ApaG offers a binder a chemically mixed surface. Its β-strands and loops expose hydrophobic side chains and flat stretches of glycine backbone, interspersed with charged and amide groups. A minibinder, here 93 residues long, has to cover the nonpolar parts without stranding polar groups away from both water and hydrogen-bond partners.

The target is the Co2+/Mg2+ efflux protein ApaG from an unclassified Roseateles: MANPQLKCSVLVQVLPEHTDAQQGVHAFSYQITIENIGDITAQVIGRHWHITDAQGTEQTVDGLALVGHQPLLAPGEKFQYSSWAQIATPQGSMHGRLLCVTEAAEVFYTEVPEFMLADSGALH

The starting binder is: EEEEEESIEEKIEKLVKQLEKILEAIFEFVPDFTEKVKDKMRKAFAENKKEIKKEMLNGGEDEGFTMKYITIFKKKLLKVVEESGEGSKKNPP

The predicted pose of the binder on its target:
């Protein structure tokens, strides 16, 4: 039996060019690294994001592809991409999952663990 | 000893069912797709199914055939989503 498994890690940075605290606009980039740690080739075909700001306002993003990519990853291969999110508070969080398919056309899901959206210079 | 060999019709049915399961998973994964978008995706699935049958009946299957048609299908679905203007405003500027 094949064992599909992808591992996600995330790095977050504030986007100063898209952040305007006086207008309540706080933008963050997130860089996601996806590694195939399983034993079967798999392709990422969609993503679901759940975004929460510090006031409890929630957003969801559902869609196909990762910024226009649907990476095909053999065992041991990695794919890295960046995207961005905007929230109304200086801090928030994101988590989500990826819709994936193996080379044998079997569907599976990959969790993306919760990560913080924060401007470290604004925290005290 | 010779391994059992699926008939070409059985191979076609298997792949079509797998693609149908992928489509169903997409509908569950993105619940905000409208019926208009879903109908366009169903039409893309039907077109992809016809292409698969044509290629397999003409002996065109080779290594990677399944992944080829999964990839083609997913690209068609992505184009449907892009043309529909589904709610992607949260990520792009």
């Amino acid at each position: 039996m094949a064992n599909p498994q992808l591992k996600c890690s995330v790095l977050v940075q504030v986007l100063p060019e898209h952040t305007d605290a006086q207008q309540g606009v706080h933008a963050f980039s997130y860089q996601i690294t996806i590694e195939n740690i399983g034993d079967i080739t798999a392709q990422v075909i969609g993503r679901h994001w759940h975004i929460t700001d510090a006031q409890g306002t929630e957003q969801t993003v559902d869609g196909l592809a990762l910024v226009g990519h649907q990476p095909l990853l053999a065992p041991g291969e990695k794919f890295q991409y960046s995207s961005w999110a905007q929230i109304a508070t200086p801090q928030g969080s994101m988590h989500g999952r990826l819709l994936c398919v193996t080379e044998a056309a079997e569907v599976f899901y990959t969790e993306v663990p919760e990560f913080m959206l924060a401007d470290s210079g604004a925290l005290h | 000893e010779e391994e059992e060999e699926e008939s070409i019709e059985e191979k076609i049915e298997k792949l079509v069912k797998q693609l149908e399961k992928i489509l169903e998973a997409i509908f569950e994964f993105v619940p905000d797709f409208t019926e208009k978008v879903k109908d366009k995706m169903r039409k893309a699935f039907a077109e992809n199914k016809k292409e698969i049958k044509k290629e397999m009946l003409n002996g065109g299957e080779d290594e990677g055939f399944t992944m080829k048609y999964i990839t083609i299908f997913k690209k068609k679905l992505l184009k449907v989503v892009e043309e529909s203007g589904e709610g992607s405003k949260k990520n792009p500027p």

Every structure and every effect on binding described here comes from computational prediction, with nothing measured. Residues of ApaG are always marked as the target's, and all others belong to the binder.

At the start, helix 1 lays I22, A25, I26 and F29 against the target, while helix 3 contributes M67, I70, K74 and L78. Each variant is made from the best design so far, the incumbent, and its edits are kept only if it takes the incumbent's place.

The first variant, V30A with K90N, scores below the starting design. In the loop after helix 1, V30 rests on target D62 and G63, whereas alanine reaches only the aspartate. In the C-terminal tail, K90 grazes target W84, and asparagine settles against target V61 instead. Either edit could be responsible.

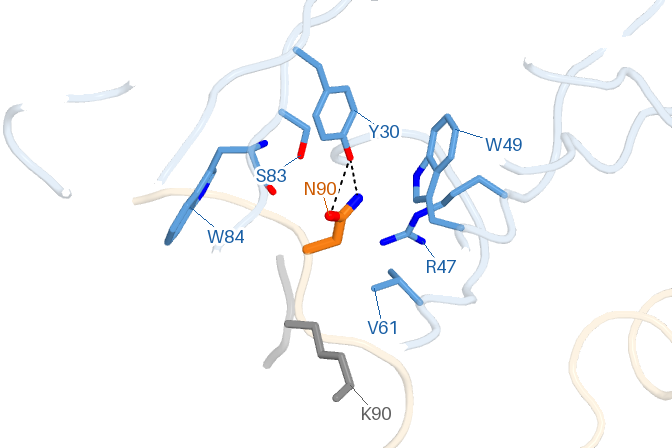
K90N near target W49, V61 and W84, with the old binder laid onto the new pose, the old side chain gray, the new one orange and target residues blue. In every panel, a dashed line is a polar contact in that particular model; the text goes by what most predictions agree on, which may be fewer bonds.

V30A alone is also predicted to be harmful. Contact with target G63 again disappears. Glycine leaves its backbone open to close packing, and valine's branches probably cover a surface that a single methyl cannot reach.

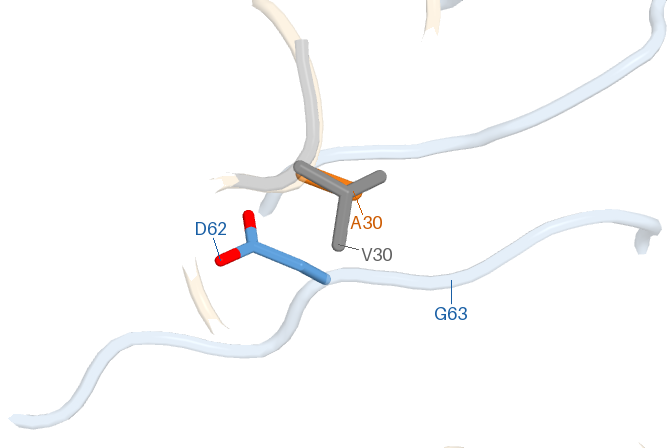
V30A beside target D62 and G63.

For I26T, in helix 1, the predicted effect is negative. Both side chains touch target L64, and K74 even gains packing against target Q43. Threonine is smaller, however, and brings a hydroxyl to a leucine contact, so it probably buries less nonpolar surface and costs more to desolvate.

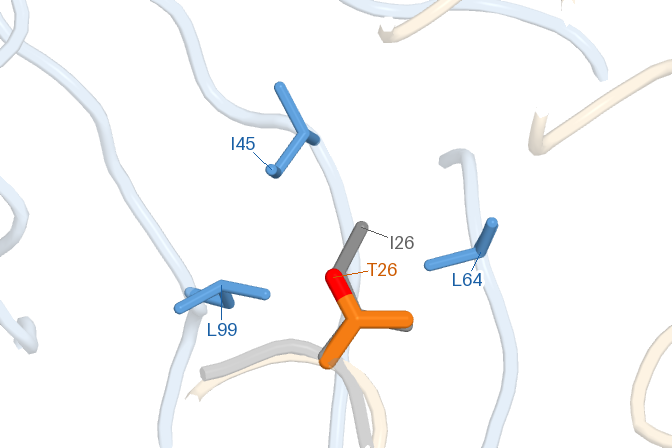
I26T among target I45, L64 and L99.

Combining I26W, M41F and M67Y gives a variant that is far inferior by the score. In the incumbent, I26 meets target L64, M41 in helix 2 brushes the same leucine, and M67 lies against target Q43 and E103. The variant cannot be placed reliably on the target. Crowding by the new aromatic rings is plausible, but no single edit can be blamed.

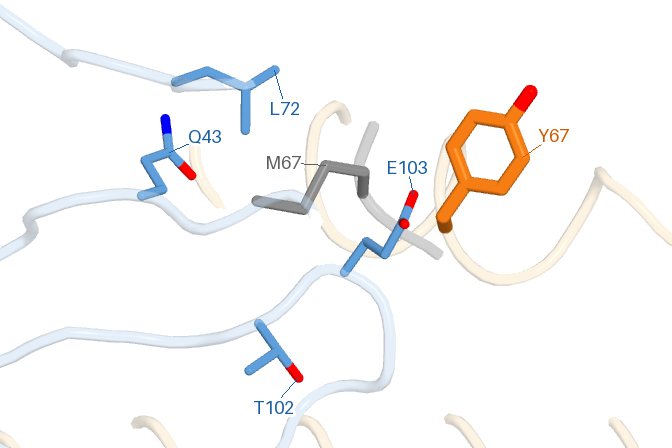
M67Y near target Q43, L72 and E103.

I22T with P92T is computed to be unfavorable. I22 covers target V101 and A105, while threonine contacts target V107 instead, and nearby Q18 loses its hydrogen bond to the backbone of target A104. In the tail, P92T gives up a glancing contact with target W84. A polar residue may seat helix 1 less well on this nonpolar patch, though the two edits are not separated.

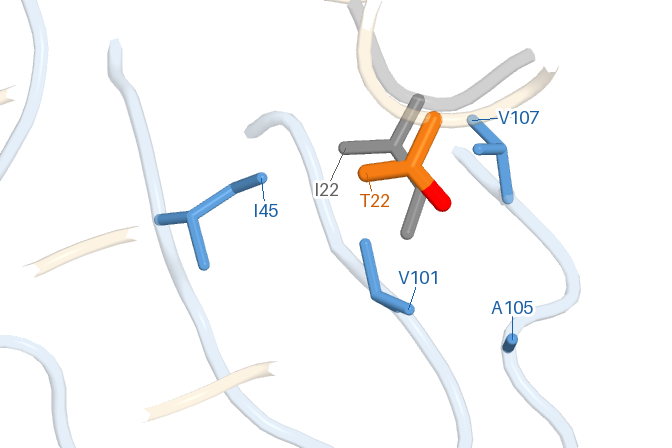
I22T beside target V101, A105 and V107.

The tail edits K89S, K90S and P93M together score above the starting design, and this variant becomes the incumbent. Neither K89 nor P93 has a steady partner beforehand. Now the backbone of S89 hydrogen-bonds to that of target G68, while M93 makes a backbone hydrogen bond to target R47 and nestles against target V61 and A85. S90 has no lasting contact, and K74 adds packing against target Q43.

The tail appears to have found a place to dock. Methionine offers a flexible hydrophobic side chain and frees the backbone from proline's ring, but the gain belongs to the edits as a group.

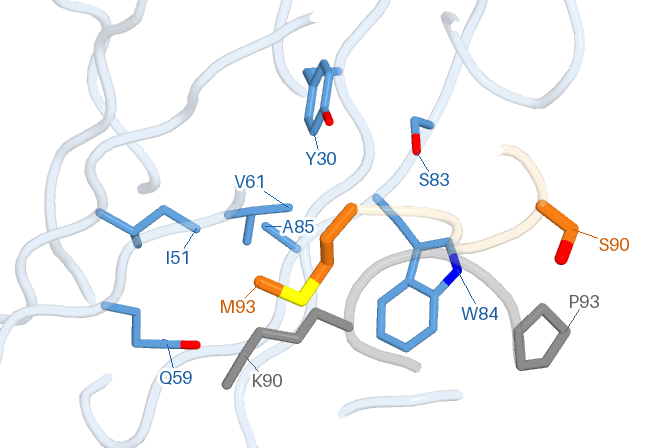
P93M and K90S near target V61, W84 and A85, with the old binder laid onto the new pose.

Q18F with F29I has a strongly negative predicted effect, and the binding geometry becomes uncertain. Phenylalanine cannot reproduce the side-chain hydrogen bond from Q18 to the backbone of target A104. The ring of F29 occupies a broad site formed by target G46, R47, H48, R97, L98, L99 and Y109, which compact, branched isoleucine is unlikely to fill in the same way. Helix 1 may therefore lose its hold at both ends of its footprint.

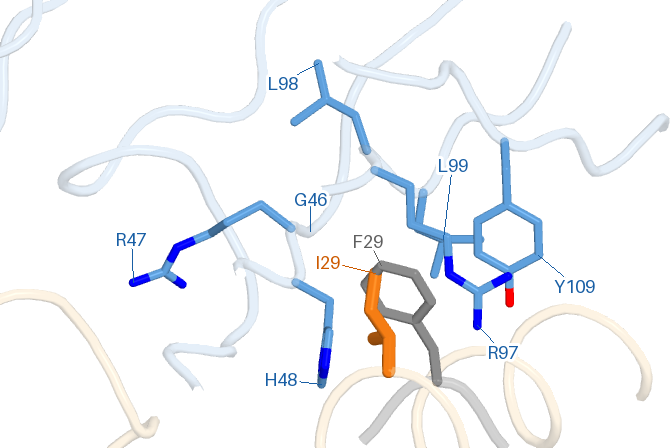
F29I among target R47, H48, R97, L99 and Y109.

A variant carrying L78R, S88R and M93F scores far below the incumbent. Beforehand, L78 lies on target L64, A65 and Q70, S88 skims target R47, and M93 sits against target V61 and A85. No dependable pose emerges afterward. Possible causes include a charge on a hydrophobic patch, repulsion between R88 and target R47, and a rigid ring where methionine could bend.

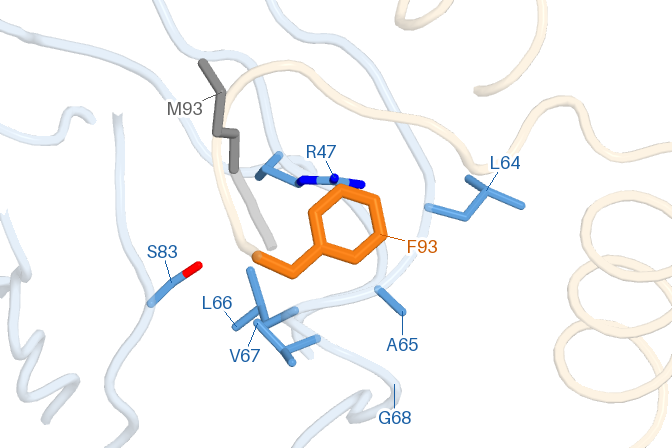
M93F with target R47, L64, V67 and S83, the variant laid onto the earlier design's pose.

Pairing I22V with V30S is predicted to be harmful. Valine at 22 keeps target V101 but falls short of target A105. Serine at 30 leaves target D62 and G63 and only brushes target L64. Both edits remove nonpolar bulk, and the loss at 30 echoes V30A.

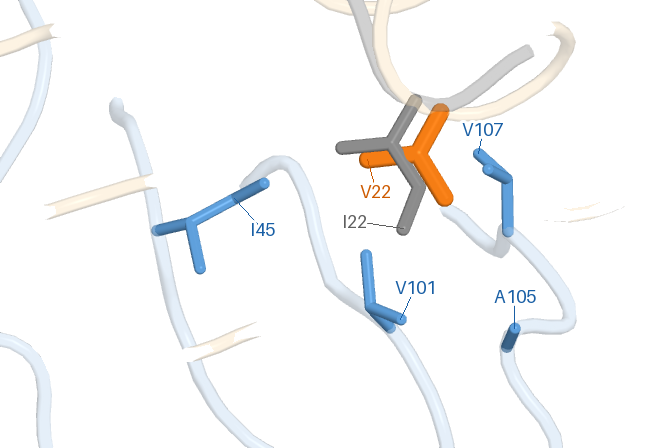
I22V near target V101, A105 and V107.

G87D is predicted to be harmless but brings no gain, so it is not kept. Neither glycine nor aspartate at this tail position holds a contact with the target, and the added charge presumably stays in water.

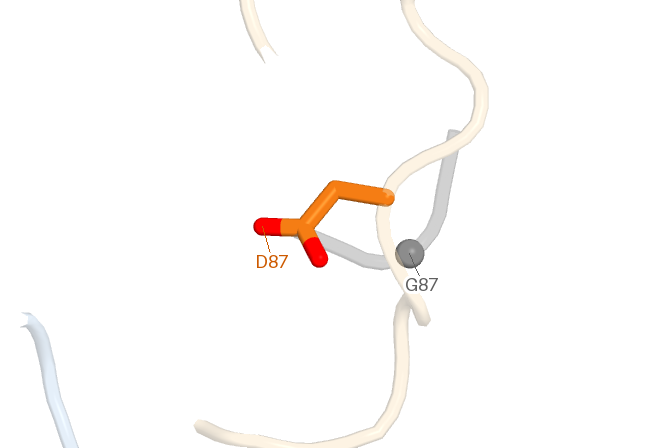
G87D, with no target residue close enough to draw.

F29Y with V81Y is computed to be highly unfavorable, leaving no trustworthy pose. The first edit adds a hydroxyl to a ring already surrounded by residues such as target H48, L99 and Y109. The second puts a large ring in helix 3, where valine lightly touches target L64. An unsatisfied hydroxyl or excess bulk could each account for the result.

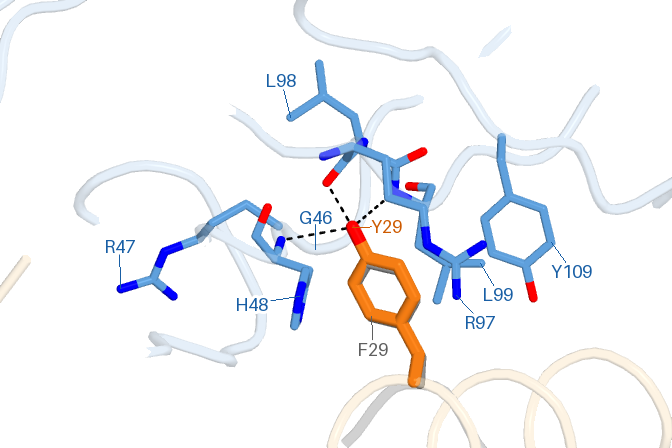
F29Y among target G46, H48, L99 and Y109.

With P31Y, the design is inferior by the score. Proline and tyrosine both just graze target D62, so the ring adds no packing. Elsewhere, I22 loses target A105, and K74 loses packing against target Q43 and Q70. Proline may help by shaping the loop after helix 1, which in turn positions the helices.

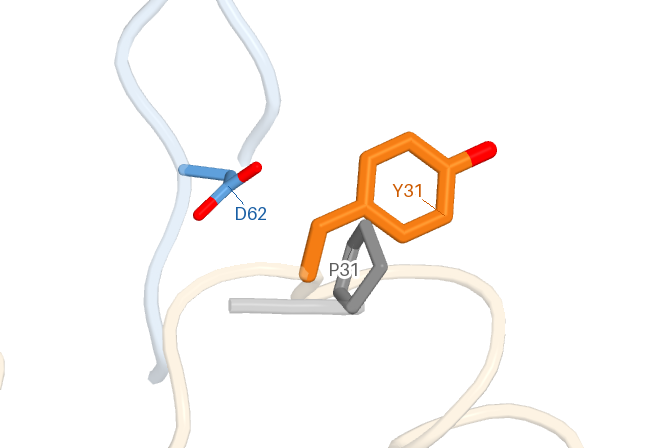
P31Y next to target D62.

M67L scores far above the incumbent and replaces it. In helix 3, methionine touches target Q43, L72 and E103, and leucine keeps only the latter two. Meanwhile, M93 gains a backbone hydrogen bond to target W49 and packing against target I51, and L78 loses target Q70.

Leucine favors helices and has fewer rotatable bonds to immobilize, so it may seat this helix in a way that also suits the tail. The local contacts alone do not explain so large a gain.

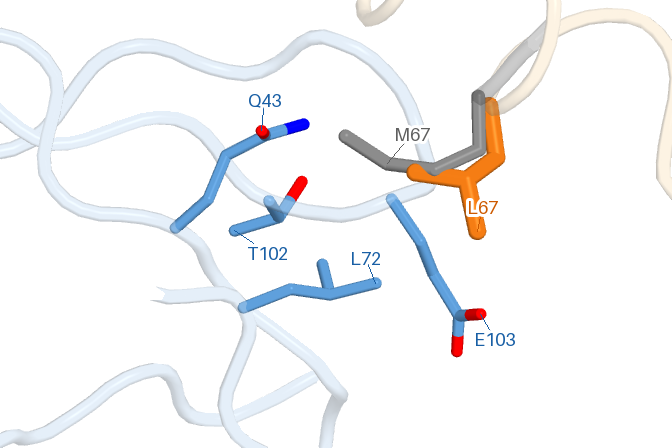
M67L beside target Q43, L72 and E103.

For I26V with T71D, the predicted effect is strongly negative. I26 now spans target I45 and L64, and valine retains only the leucine. In helix 3, T71 lightly touches target Q43, while aspartate finds no steady partner. L78 regains target Q70, but M93 loses a backbone hydrogen bond to target S83. As with I26T, a shorter side chain may underfill the site, although aspartate could also weaken its helix.

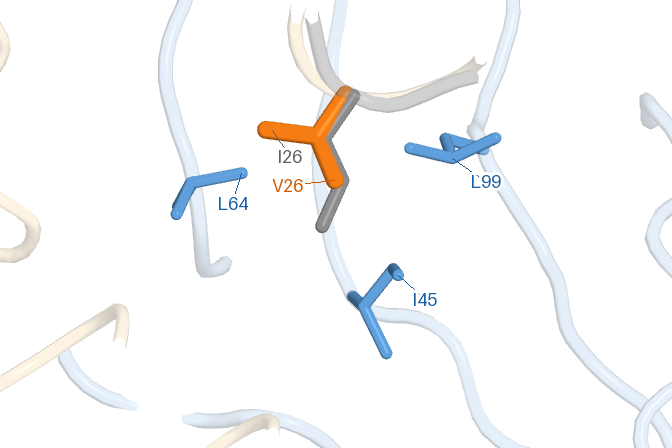
I26V near target I45, L64 and L99.

V30R, K74Q and S90F together are far inferior by the score. R30 hydrogen-bonds to the backbone of target D62 but gives up target G63. Q74 still lies against target I45 and Q70, with its hydrogen bond switched from target Q70 to target Q43. F90 loses the serine's light contact with target V67 and G68.

Elsewhere, F29 loses target L98 and T66 loses target A104, while L78 picks up target Q70. The earlier replacements of V30 make arginine a suspect, but the combination leaves the cause open.

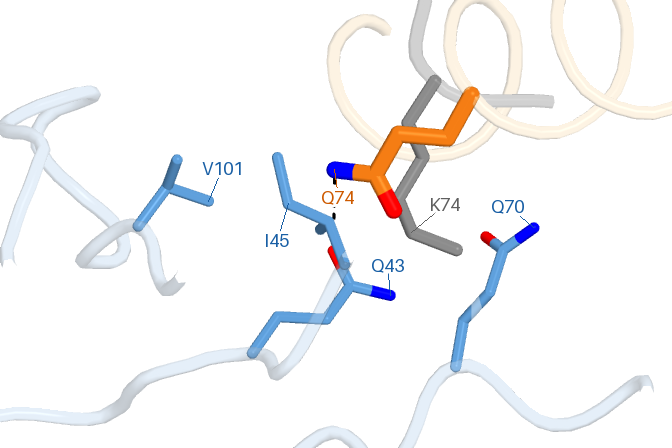
K74Q among target Q43, I45 and Q70.

T71L is computed to be unfavorable. Threonine only skirts target Q43, whereas leucine packs against target L72. One helical turn away, K74 loses both its packing and its hydrogen bond with target Q70. The larger side chain may nudge helix 3 out of position, though the contacts do not establish why the exchange is costly.

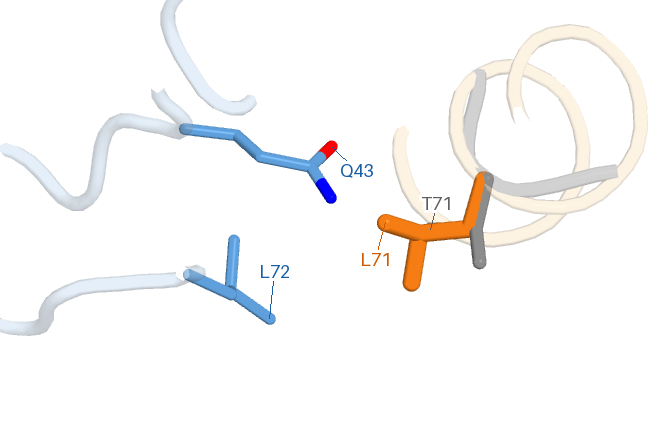
T71L near target Q43 and L72.

N91Q scores about level with the incumbent and is not carried forward. Either amide makes only marginal contact with target R47. M93 loses its backbone hydrogen bond to target W49, which suggests that this particular bond matters little.

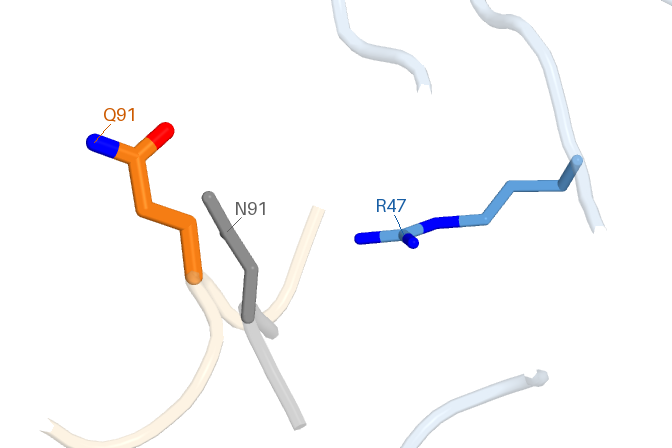
N91Q beside target R47.

A25V with F29T is predicted to be very harmful, and the complex can no longer be modelled with confidence. A25 fits against target V107, where valine may be too wide. Threonine at 29 offers a small polar group in place of the ring that reaches from target G46 to target Y109. Both new residues are also β-branched, which tends to destabilize a helix.

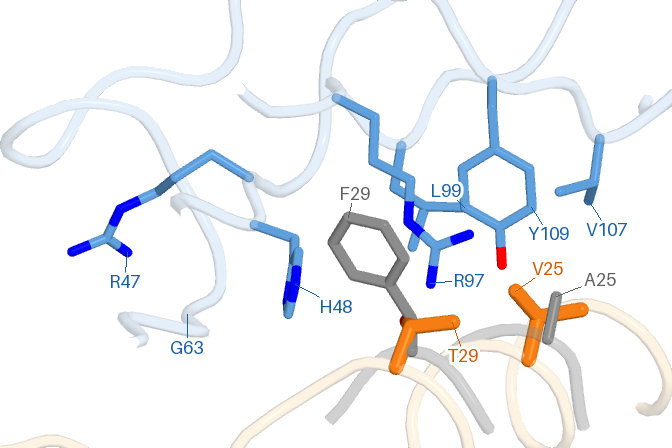
F29T and A25V near target H48, L99, V107 and Y109.

I70V with K74N is superior by the score, and both edits are kept. V70 preserves the contacts with target V101 and A105. N74 stays against target I45, leaves target Q70 and hydrogen-bonds to target Q43. L78 now packs against target Q70, and S88 gains a hydrogen bond to the backbone of target D62.

Shorter side chains may let helix 3 settle more comfortably, but neither edit is tested alone. Q74 also bonds to target Q43 in a variant that scores poorly, so that bond is no guarantee of a gain.

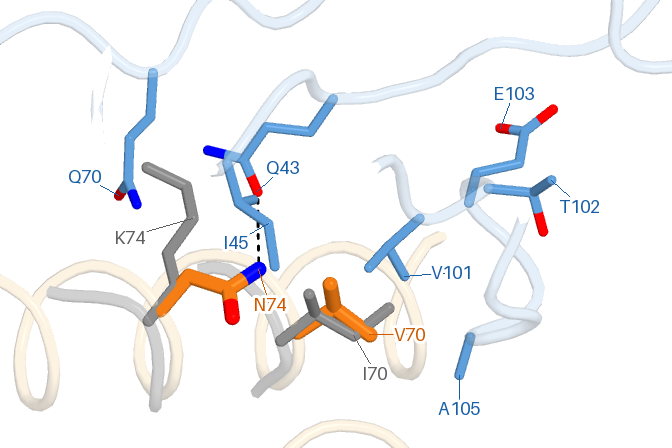
K74N and I70V among target Q43, I45, Q70, V101 and A105.

This variant is the best overall. It carries M67L, I70V, K74N, K89S, K90S and P93M, scores far above the start, and has a confidently predicted interface.

Its sequence is: EEEEEESIEEKIEKLVKQLEKILEAIFEFVPDFTEKVKDKMRKAFAENKKEIKKEMLNGGEDEGFTLKYVTIFNKKLLKVVEESGEGSSSNPM

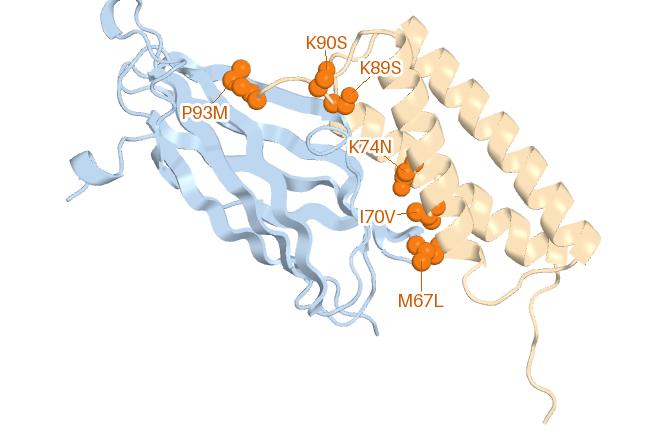
The final complex, with the target pale blue, the binder pale orange and side chains that differ from the start as orange spheres.

The predictions favor a binder that keeps a closely fitted nonpolar face on helix 1. That means isoleucine at 22 over target V101, A105 and V107, isoleucine at 26 against target I45 and L64, and phenylalanine at 29 in the broad site around target H48 and L99. Every variant that replaces F29 scores far lower, although each also carries another edit. Q18 supplies a hydrogen bond and A25 a small contact, while the following loop does best with V30 over target D62 and G63 and proline at 31.

On helix 3, the predictions favor leucine at 67 beside target L72 and E103, the clearest gain from a single edit. They also favor valine at 70 paired with a short amide at 74 facing target Q43, with L78 retained over target L64 and A65. The preferred tail has serines at 89 and 90, makes backbone hydrogen bonds, and ends in a methionine against target I51, V61 and A85.

The changes to avoid are smaller or polar side chains at 22, 26 and 30, leucine at 71, and combinations that bring new aromatic rings or charges into the packed interface. The edits tried at 87 and 91, which hardly meet the target, make little predicted difference.